A glutamate near the start of the target's chain stands out at this site, offering a negative charge beside a greasy leucine. The target is the Fe-S cluster protector protein from Nitrospirales, and the binder is a nanobody. Every structure and binding outcome here comes from computation, with nothing measured in the laboratory.

The target sequence: MAMELCSKCGKPGEPVEEPLYMGKIEPLIKANVCLPCWTEWTNMRVMVINELRLNLGDPSGREQLKQQMWTFLNLPKDE

The starting nanobody: QVQLVESGGGLVQAGGSLRLSCAASGSISRINKEGWYRQAPGKERELVAAINIRNGNIYYADSVKGRFTISRDNAKNTVYLQMNSLKPEDTAVYYCAASYYTPASKYWGQGTQVTVSS

Predicted complex (target, then binder):
Amino acid sequence: MAMELCSKCGKPGEPVEEPLYMGKIEPLIKANVCLPCWTEWTNMRVMVINELRLNLGDPSGREQLKQQMWTFLNLPKDE
Amino acid sequence: QVQLVESGGGLVQAGGSLRLSCAASGSISRINKEGWYRQAPGKERELVAAINIRNGNIYYADSVKGRFTISRDNAKNTVYLQMNSLKPEDTAVYYCAASYYTPASKYWGQGTQVTVSS
Repeated sequence: MAMELCSKCGKPGEPVEEPLYMGKIEPLIKANVCLPCWTEWTNMRVMVINELRLNLGDPSGREQLKQQMWTFLNLPKDE
Repeated sequence: QVQLVESGGGLVQAGGSLRLSCAASGSISRINKEGWYRQAPGKERELVAAINIRNGNIYYADSVKGRFTISRDNAKNTVYLQMNSLKPEDTAVYYCAASYYTPASKYWGQGTQVTVSS
């Protein structure tokens, strides 16, 4: 069953069904983002890390990456 | 646990109008998406219209664009489907659905019959 409205593209789409290993936010991602838009984010993520020179070993780098993901995917702000 | 109760279905002549209602109750605080599906005999259930009540995005299937309008009364926790210029091809059981923004959970109403005579 397709999801009704992807938060990013605003269209119905195929859900993300594989494990993402995203911890507590994984259920939110799966409830809101279709597979094509998640794929766009994974491609964008590489560019974001490189362009902003993020250090993912550092909590501030991980938080900055999370904020970029949130904005890119238009994720809801509540838990 | 979410309960969805549809109403407003019936028999109508082609070219006519109907308004479907779906009242939501129970654990509704996490609902962010509501929509209408329909299923004609021998066909798969299809999405007709959907609304994201948190960000305002609306979707319509191509077959109903310009004829159907989805709307919501937040105070009553009720979603509506205004169906205008009805065609015999719109004949189906219409189902209300609601989805949580996290975790993914989807709830369905019992369905209401819409029959459009030629």

Residues are numbered sequentially along each chain, without an antibody numbering scheme. At the outset, the binder's Tyr37, Ser99 and Lys106 engage that glutamate, target Glu4, while its CDR3 loop also reaches target Leu28, Ala31, Asn32 and Pro76. Each variant is built on the incumbent, the best design so far, and compared with it. Mutations are always in the binder.

What does Asn55Val do in CDR2? Predicted binding is reduced. The asparagine only grazes target Asn74, and the variant cannot be placed reliably on the target. So faint a contact does not explain the loss, and the starting design remains the incumbent.

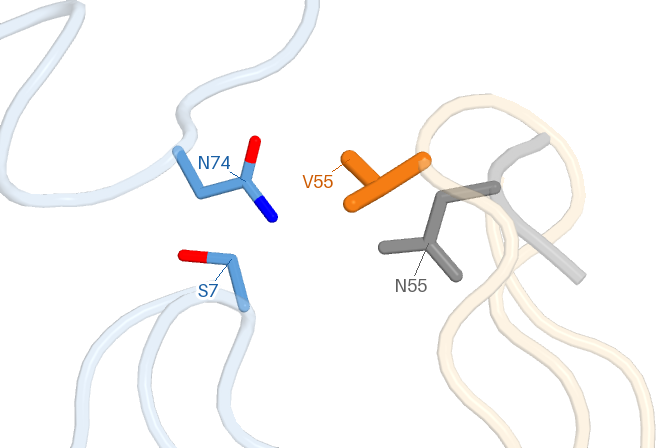
Asn55Val near target Ser7 and Asn74, with the old side chain in gray, the new one in orange and target residues in blue. Each close-up shows one of several predicted models, with close polar atoms joined by dashes; the description keeps to bonds found in a majority of the models.

How does Thr102Ser fare in CDR3? It greatly reduces predicted binding and is dropped. The threonine rests against target Leu28 and hydrogen-bonds to its backbone. Serine keeps the hydroxyl but lacks the methyl, which may matter in this particular setting, though no dependable complex emerges to show it.

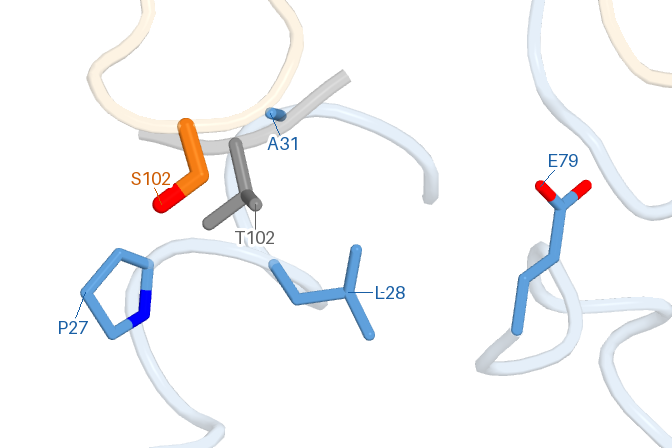
Thr102Ser with target Pro27, Leu28, Ala31 and Glu79.

What follows from pairing Asn52Ser in CDR2 with Ser99Met in CDR3? Predicted binding is sharply reduced, so neither is kept. Asn52 just brushes target Leu5, whereas Ser99 hydrogen-bonds to target Glu4, which methionine's side chain cannot do. The variant's placement is uncertain, and the two effects cannot be separated.

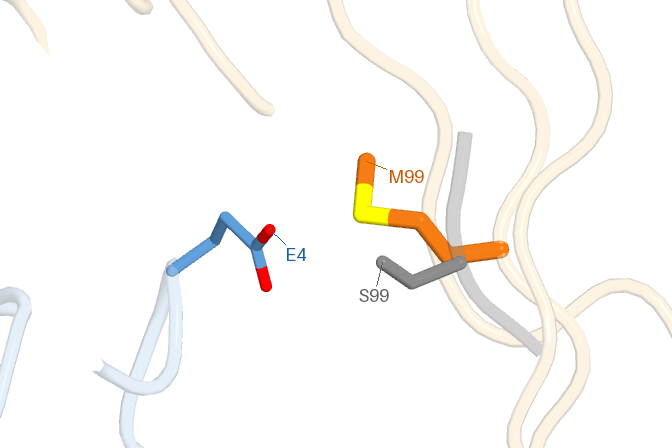
Ser99Met beside target Glu4.

What about Tyr101Val in CDR3? The reduction in predicted binding is large, and the incumbent stays. Tyrosine lies against target Pro76 and Glu79, while its backbone hydrogen-bonds to target Asn32. Valine offers less surface, but without a trustworthy model of the variant the cause is unclear.

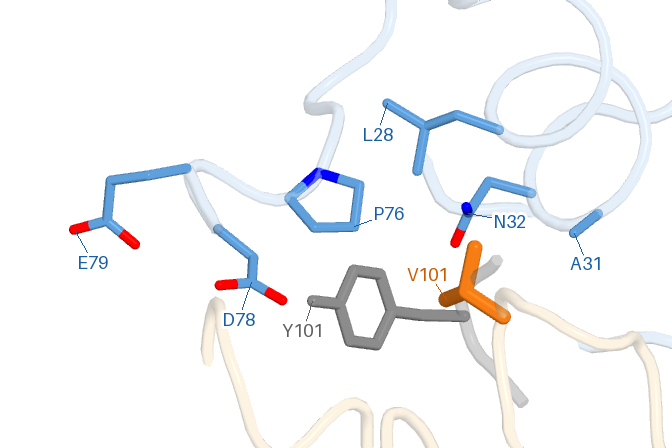
Tyr101Val among target Leu28, Asn32, Pro76 and Glu79.

How does the interface respond to Ser99Phe? Predicted binding is heavily reduced, and the mutation is discarded. A bulky ring replaces the hydroxyl that bonds to target Glu4, and no clear binding arrangement appears. As with methionine, a large nonpolar group probably sits poorly beside the carboxylate.

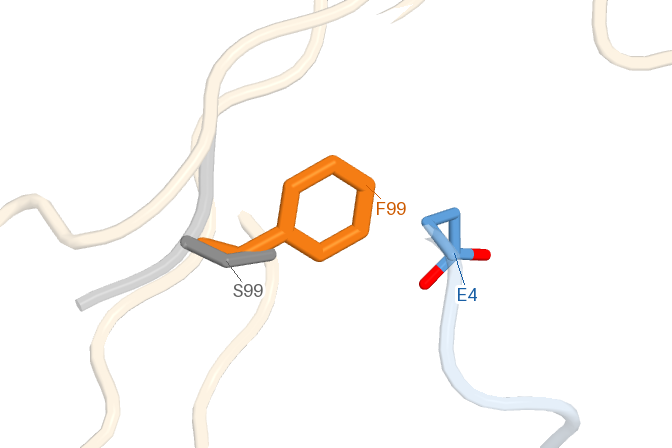
Ser99Phe beside target Glu4.

What happens when Asn55Val and Tyr101Val come together? Predicted binding is improved, and this variant becomes the incumbent. Val55 settles against target Asn74 and Pro76. Val101 meets target Leu28, Pro76 and Asp78 and keeps the backbone bond to target Asn32. The binder's Arg54 also reaches Pro76, while its Ala50 loses contact with target Glu4 and Leu5. Since each mutation loses alone, the pair may allow a shifted fit around the proline that neither supports separately.

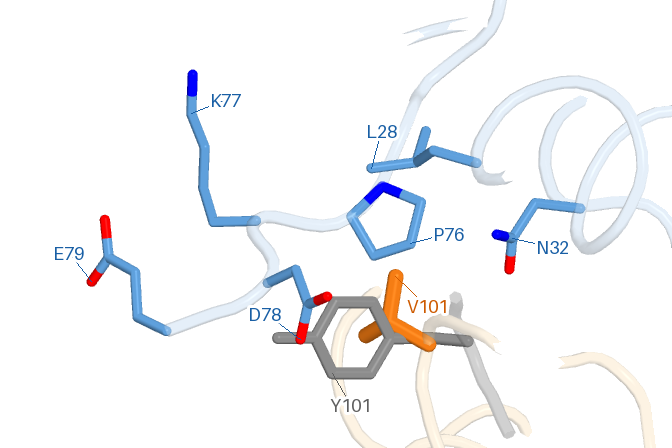
Tyr101Val among target Leu28, Asn32, Pro76 and Asp78.

Where does Thr102Asn lead? To greatly reduced predicted binding, so threonine stays. In this incumbent it only skims target Pro27, Leu28, Ala31 and Asp78. An amide may suit that largely nonpolar patch poorly, but the variant has no reliable placement to confirm this.

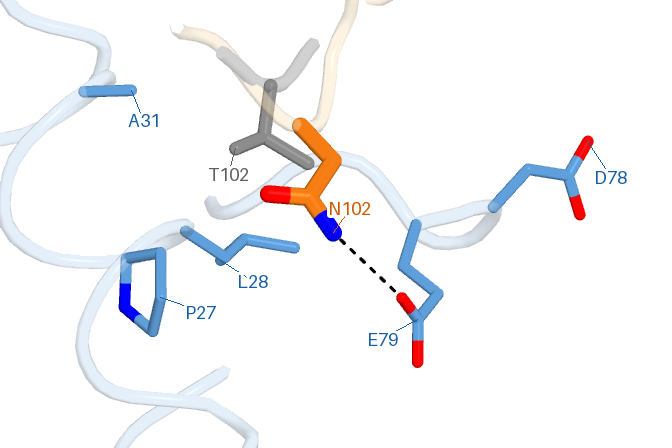
Thr102Asn near target Pro27, Leu28, Ala31 and Asp78.

What comes of Asn32His in CDR1 with Tyr59Phe in CDR2? Predicted binding is much reduced, and both are set aside. The binder's Asn32 hydrogen-bonds to the target's own Asn32, and Tyr59 leans on target Pro12. Phenylalanine retains the ring, making the altered hydrogen bond the likelier suspect, but the complex is uncertain and neither mutation is tested alone.

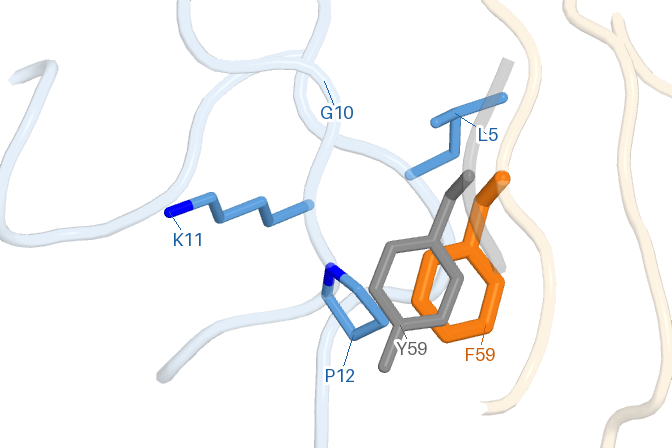
Tyr59Phe near target Leu5, Gly10, Lys11 and Pro12.

How do Ile58Thr in CDR2 and Pro103Met in CDR3 perform together? They reduce predicted binding and are not kept. Ile58 has only a glancing contact with target Gly10, as does Pro103 with target Ala31. The variant lacks a convincing placement, and these marginal contacts do not say why.

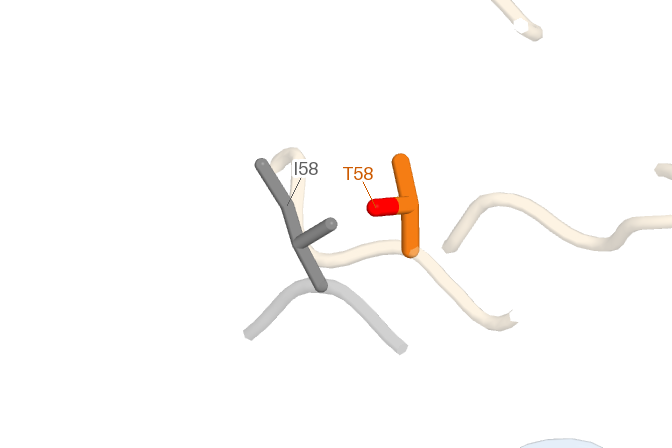
Ile58Thr, with no target residue close enough to be drawn.

What is the effect of Ser99Thr with Val101Trp? Predicted binding is strongly reduced, leaving the incumbent in place. Ser99 by now only brushes target Glu4, whereas Val101 fits among target Leu28, Pro76 and Asp78. Tryptophan may be too bulky there, though the pairing and an unresolved complex leave that open.

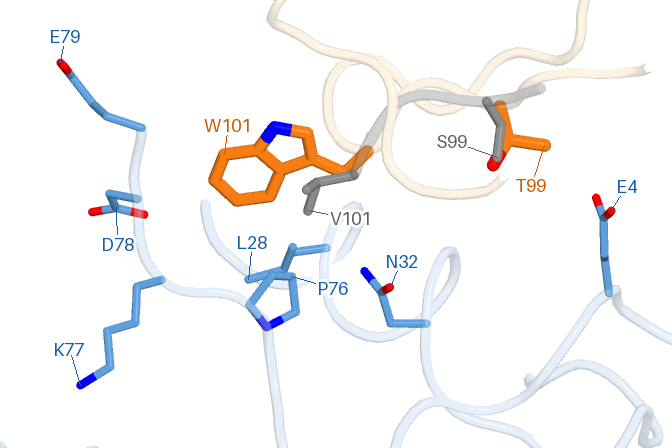
Val101Trp and Ser99Thr with target Glu4, Leu28, Asn32 and Pro76.

What if Arg30Gly in CDR1 accompanies Val55Ser? A large reduction in predicted binding rules out the pair, which yields no dependable complex. Arg30 lies just within reach of target Asp78, and Val55 covers target Asn74 and Pro76. Removing a positive charge and a nonpolar contact could both contribute.

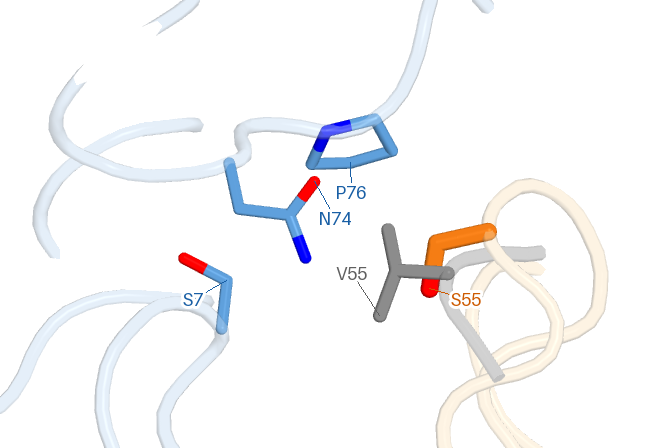
Val55Ser near target Ser7, Asn74 and Pro76.

What does Pro103Ser do on its own? Predicted binding is greatly improved, making this the incumbent. Serine, like proline, only grazes target Ala31, so the changes lie elsewhere. The binder's Arg30 forms a salt bridge with target Asp78, and its Lys33 trades a bond to the backbone of target Leu5 for a salt bridge with target Glu4. The binder's Tyr37 loses its bond to Glu4. Removing proline's constraint may let the nanobody reseat, although the earlier methionine variant cautions that not every replacement need help.

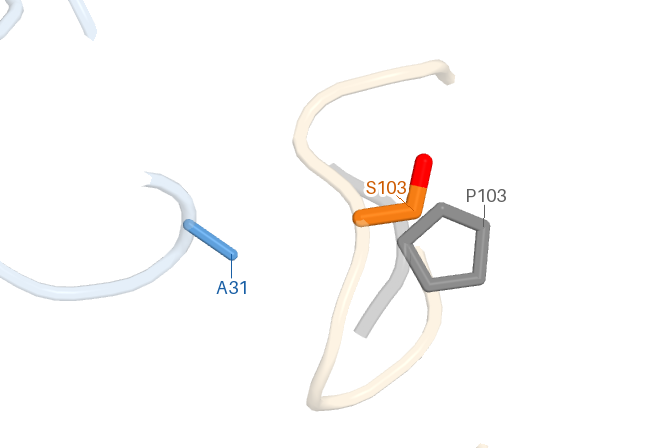
Pro103Ser beside target Ala31.

How does Arg30Ser combine with Val101Tyr? Predicted binding is sharply reduced, and the incumbent holds. Tyrosine keeps valine's contacts and adds a hydrogen bond to target Asp78, but Ser30 loses the salt bridge to that residue. The bridge from binder Lys33 to target Glu4 also disappears. The lost charge pairs plausibly outweigh the new bond, though neither mutation can be blamed alone.

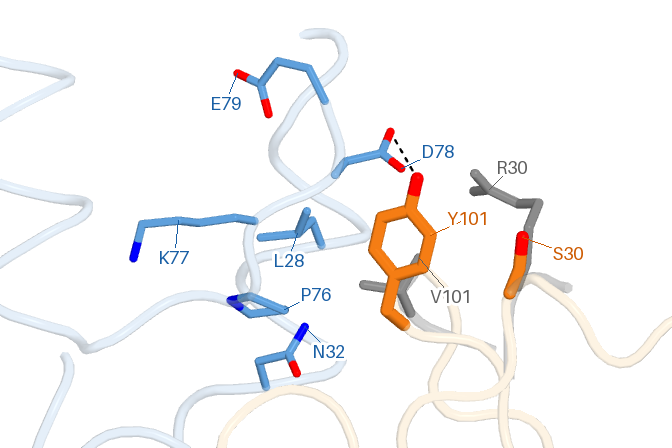
Val101Tyr and Arg30Ser near target Leu28, Asn32, Pro76 and Asp78.

What results from Asn57Leu in CDR2 with Ser99Thr? The pair improves predicted binding and is carried forward as the incumbent. Asn57 touches target Leu5 and Gly10 and hydrogen-bonds to the backbone of target Ser7. Leucine gives up that bond and nestles against Leu5 and Ser7, while Thr99, like serine, just brushes target Glu4. Leucine against leucine is a plausible source of the gain, but it is not isolated.

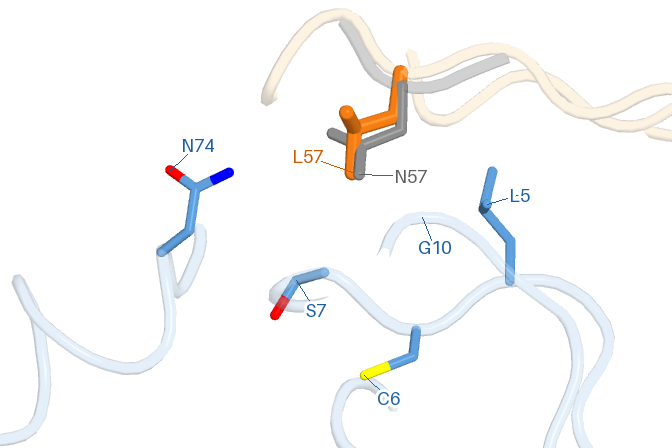
Asn57Leu near target Leu5, Cys6, Ser7 and Gly10.

What do Thr102Ser and Lys106Arg do together in CDR3? Predicted binding is essentially unchanged, so the incumbent stays. Ser102 still touches target Leu28 and adds a hydrogen bond to target Asp78. Arg106 preserves the salt bridge to target Glu4 and bonds to the backbone of target Ala2. The extra hydrogen bonds bring no evident gain.

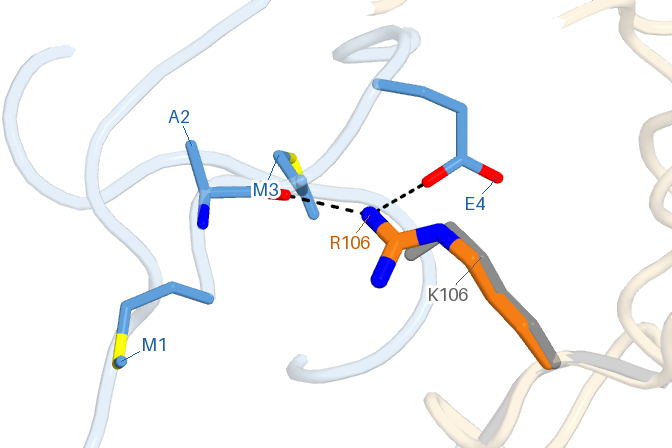
Lys106Arg with target Met1, Ala2, Met3 and Glu4.

And Thr102Ser alone, on this incumbent? It leaves predicted binding about the same and is not adopted. Serine bonds to target Asp78, but both it and binder Val101 lose contact with target Leu28, perhaps an even trade. The same mutation is very costly in the starting design, so its effect depends on the surrounding interface.

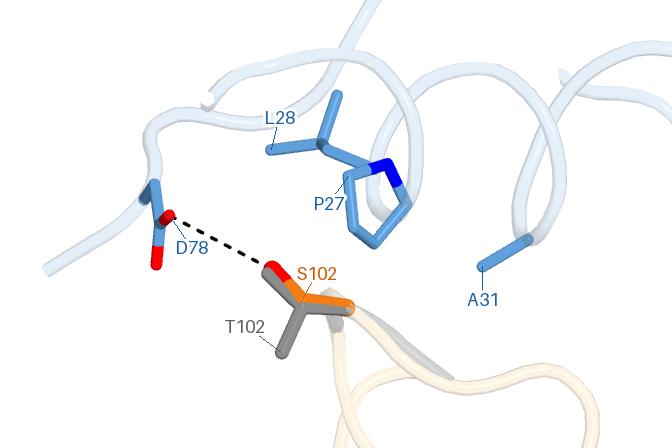
Thr102Ser near target Pro27, Leu28, Ala31 and Asp78.

How does Thr102Tyr compare? Predicted binding is reduced, and threonine is retained. Where threonine touches target Leu28, the ring also reaches target Pro27 and hydrogen-bonds to target Asp78. However, binder Val101 loses its hold on target Leu28 and Pro76, suggesting that the larger residue gains contacts at its neighbor's expense.

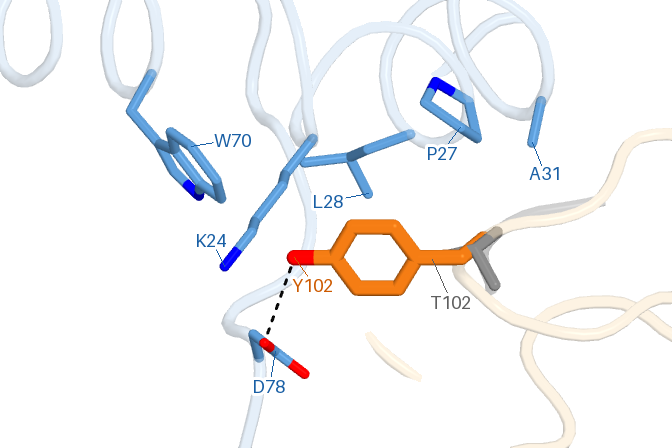
Thr102Tyr near target Pro27, Leu28, Trp70 and Asp78.

What do Ser105Arg and Lys106Arg bring to CDR3? Predicted binding is effectively unchanged, and neither is kept. Position 105 makes no lasting target contact with either side chain. Arg106 maintains the salt bridge to target Glu4 while reaching target Met1 and the Ala2 backbone. Added charge without a partner appears to contribute little.

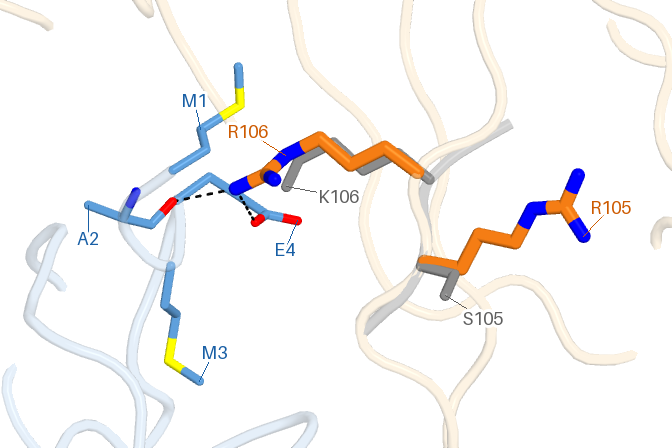
Lys106Arg and Ser105Arg with target Met1, Ala2, Met3 and Glu4.

What is the outcome of Lys33Tyr in CDR1 with Arg54Lys in CDR2? Predicted binding is greatly reduced, and the incumbent stands. Lys33 pairs with target Glu4 and bonds to the backbone of target Ala31. Arg54 lies against target Pro76 and bonds to the backbone of target Lys77 and Glu79. Tyrosine removes a charge, and lysine lacks arginine's broad hydrogen-bonding group. Either could matter, and the variant cannot be placed with confidence.

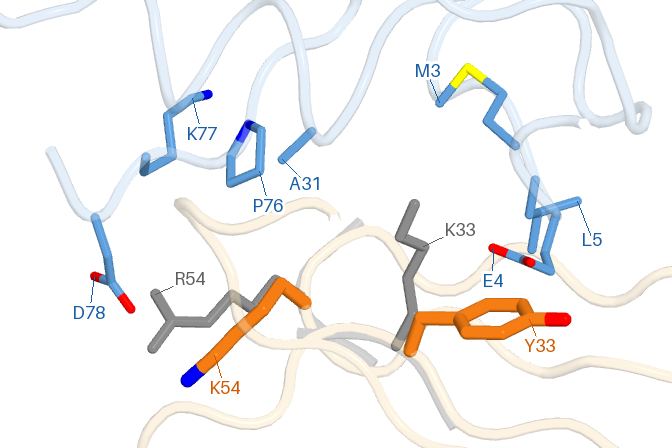
Lys33Tyr and Arg54Lys with target Glu4, Ala31, Pro76 and Lys77.

The best design overall carries Asn55Val, Asn57Leu, Ser99Thr, Tyr101Val and Pro103Ser. Its predicted binding is greatly improved over the start, and its interface is modelled with confidence.

Its sequence: QVQLVESGGGLVQAGGSLRLSCAASGSISRINKEGWYRQAPGKERELVAAINIRVGLIYYADSVKGRFTISRDNAKNTVYLQMNSLKPEDTAVYYCAATYVTSASKYWGQGTQVTVSS

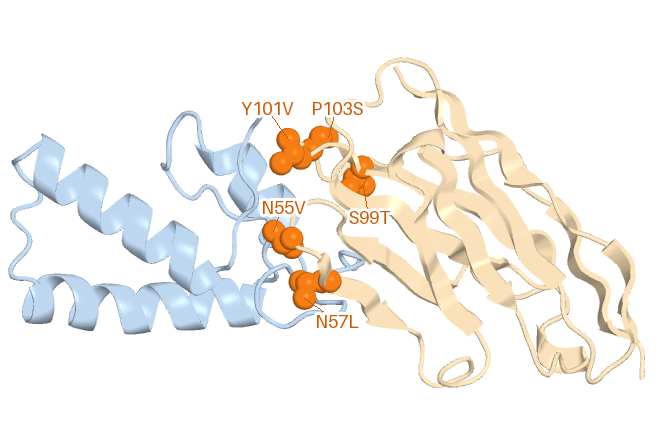
The whole final complex, with the target in pale blue, the binder in pale orange and side chains that differ from the start as orange spheres.

For this target, the predictions favor positive charges placed at its acidic residues: binder Lys33 and Lys106 at Glu4, and binder Arg30 at Asp78. Arginine appears to serve equally well at 106. The favored design also keeps binder Asn32 bonded to target Asn32, and binder Arg54 bonded to the target's backbone near its end, though neither is varied alone.

Between these polar contacts, the predictions favor modest nonpolar side chains. Binder Val55 and Val101, which help only as a pair, meet at target Pro76, and Val101 joins Thr102 against target Leu28. Binder Leu57 covers target Leu5, and Tyr59 rests on target Pro12. Serine is preferred to proline at binder position 103, apparently for its effect on the overall fit.

The predictions argue against large nonpolar residues at binder position 99, asparagine or tyrosine at 102, and combinations that remove the charge at 30 or 33. An extra hydrogen bond is no guarantee of better predicted binding, particularly when it comes with the loss of a salt bridge or of a neighbor's nonpolar contacts.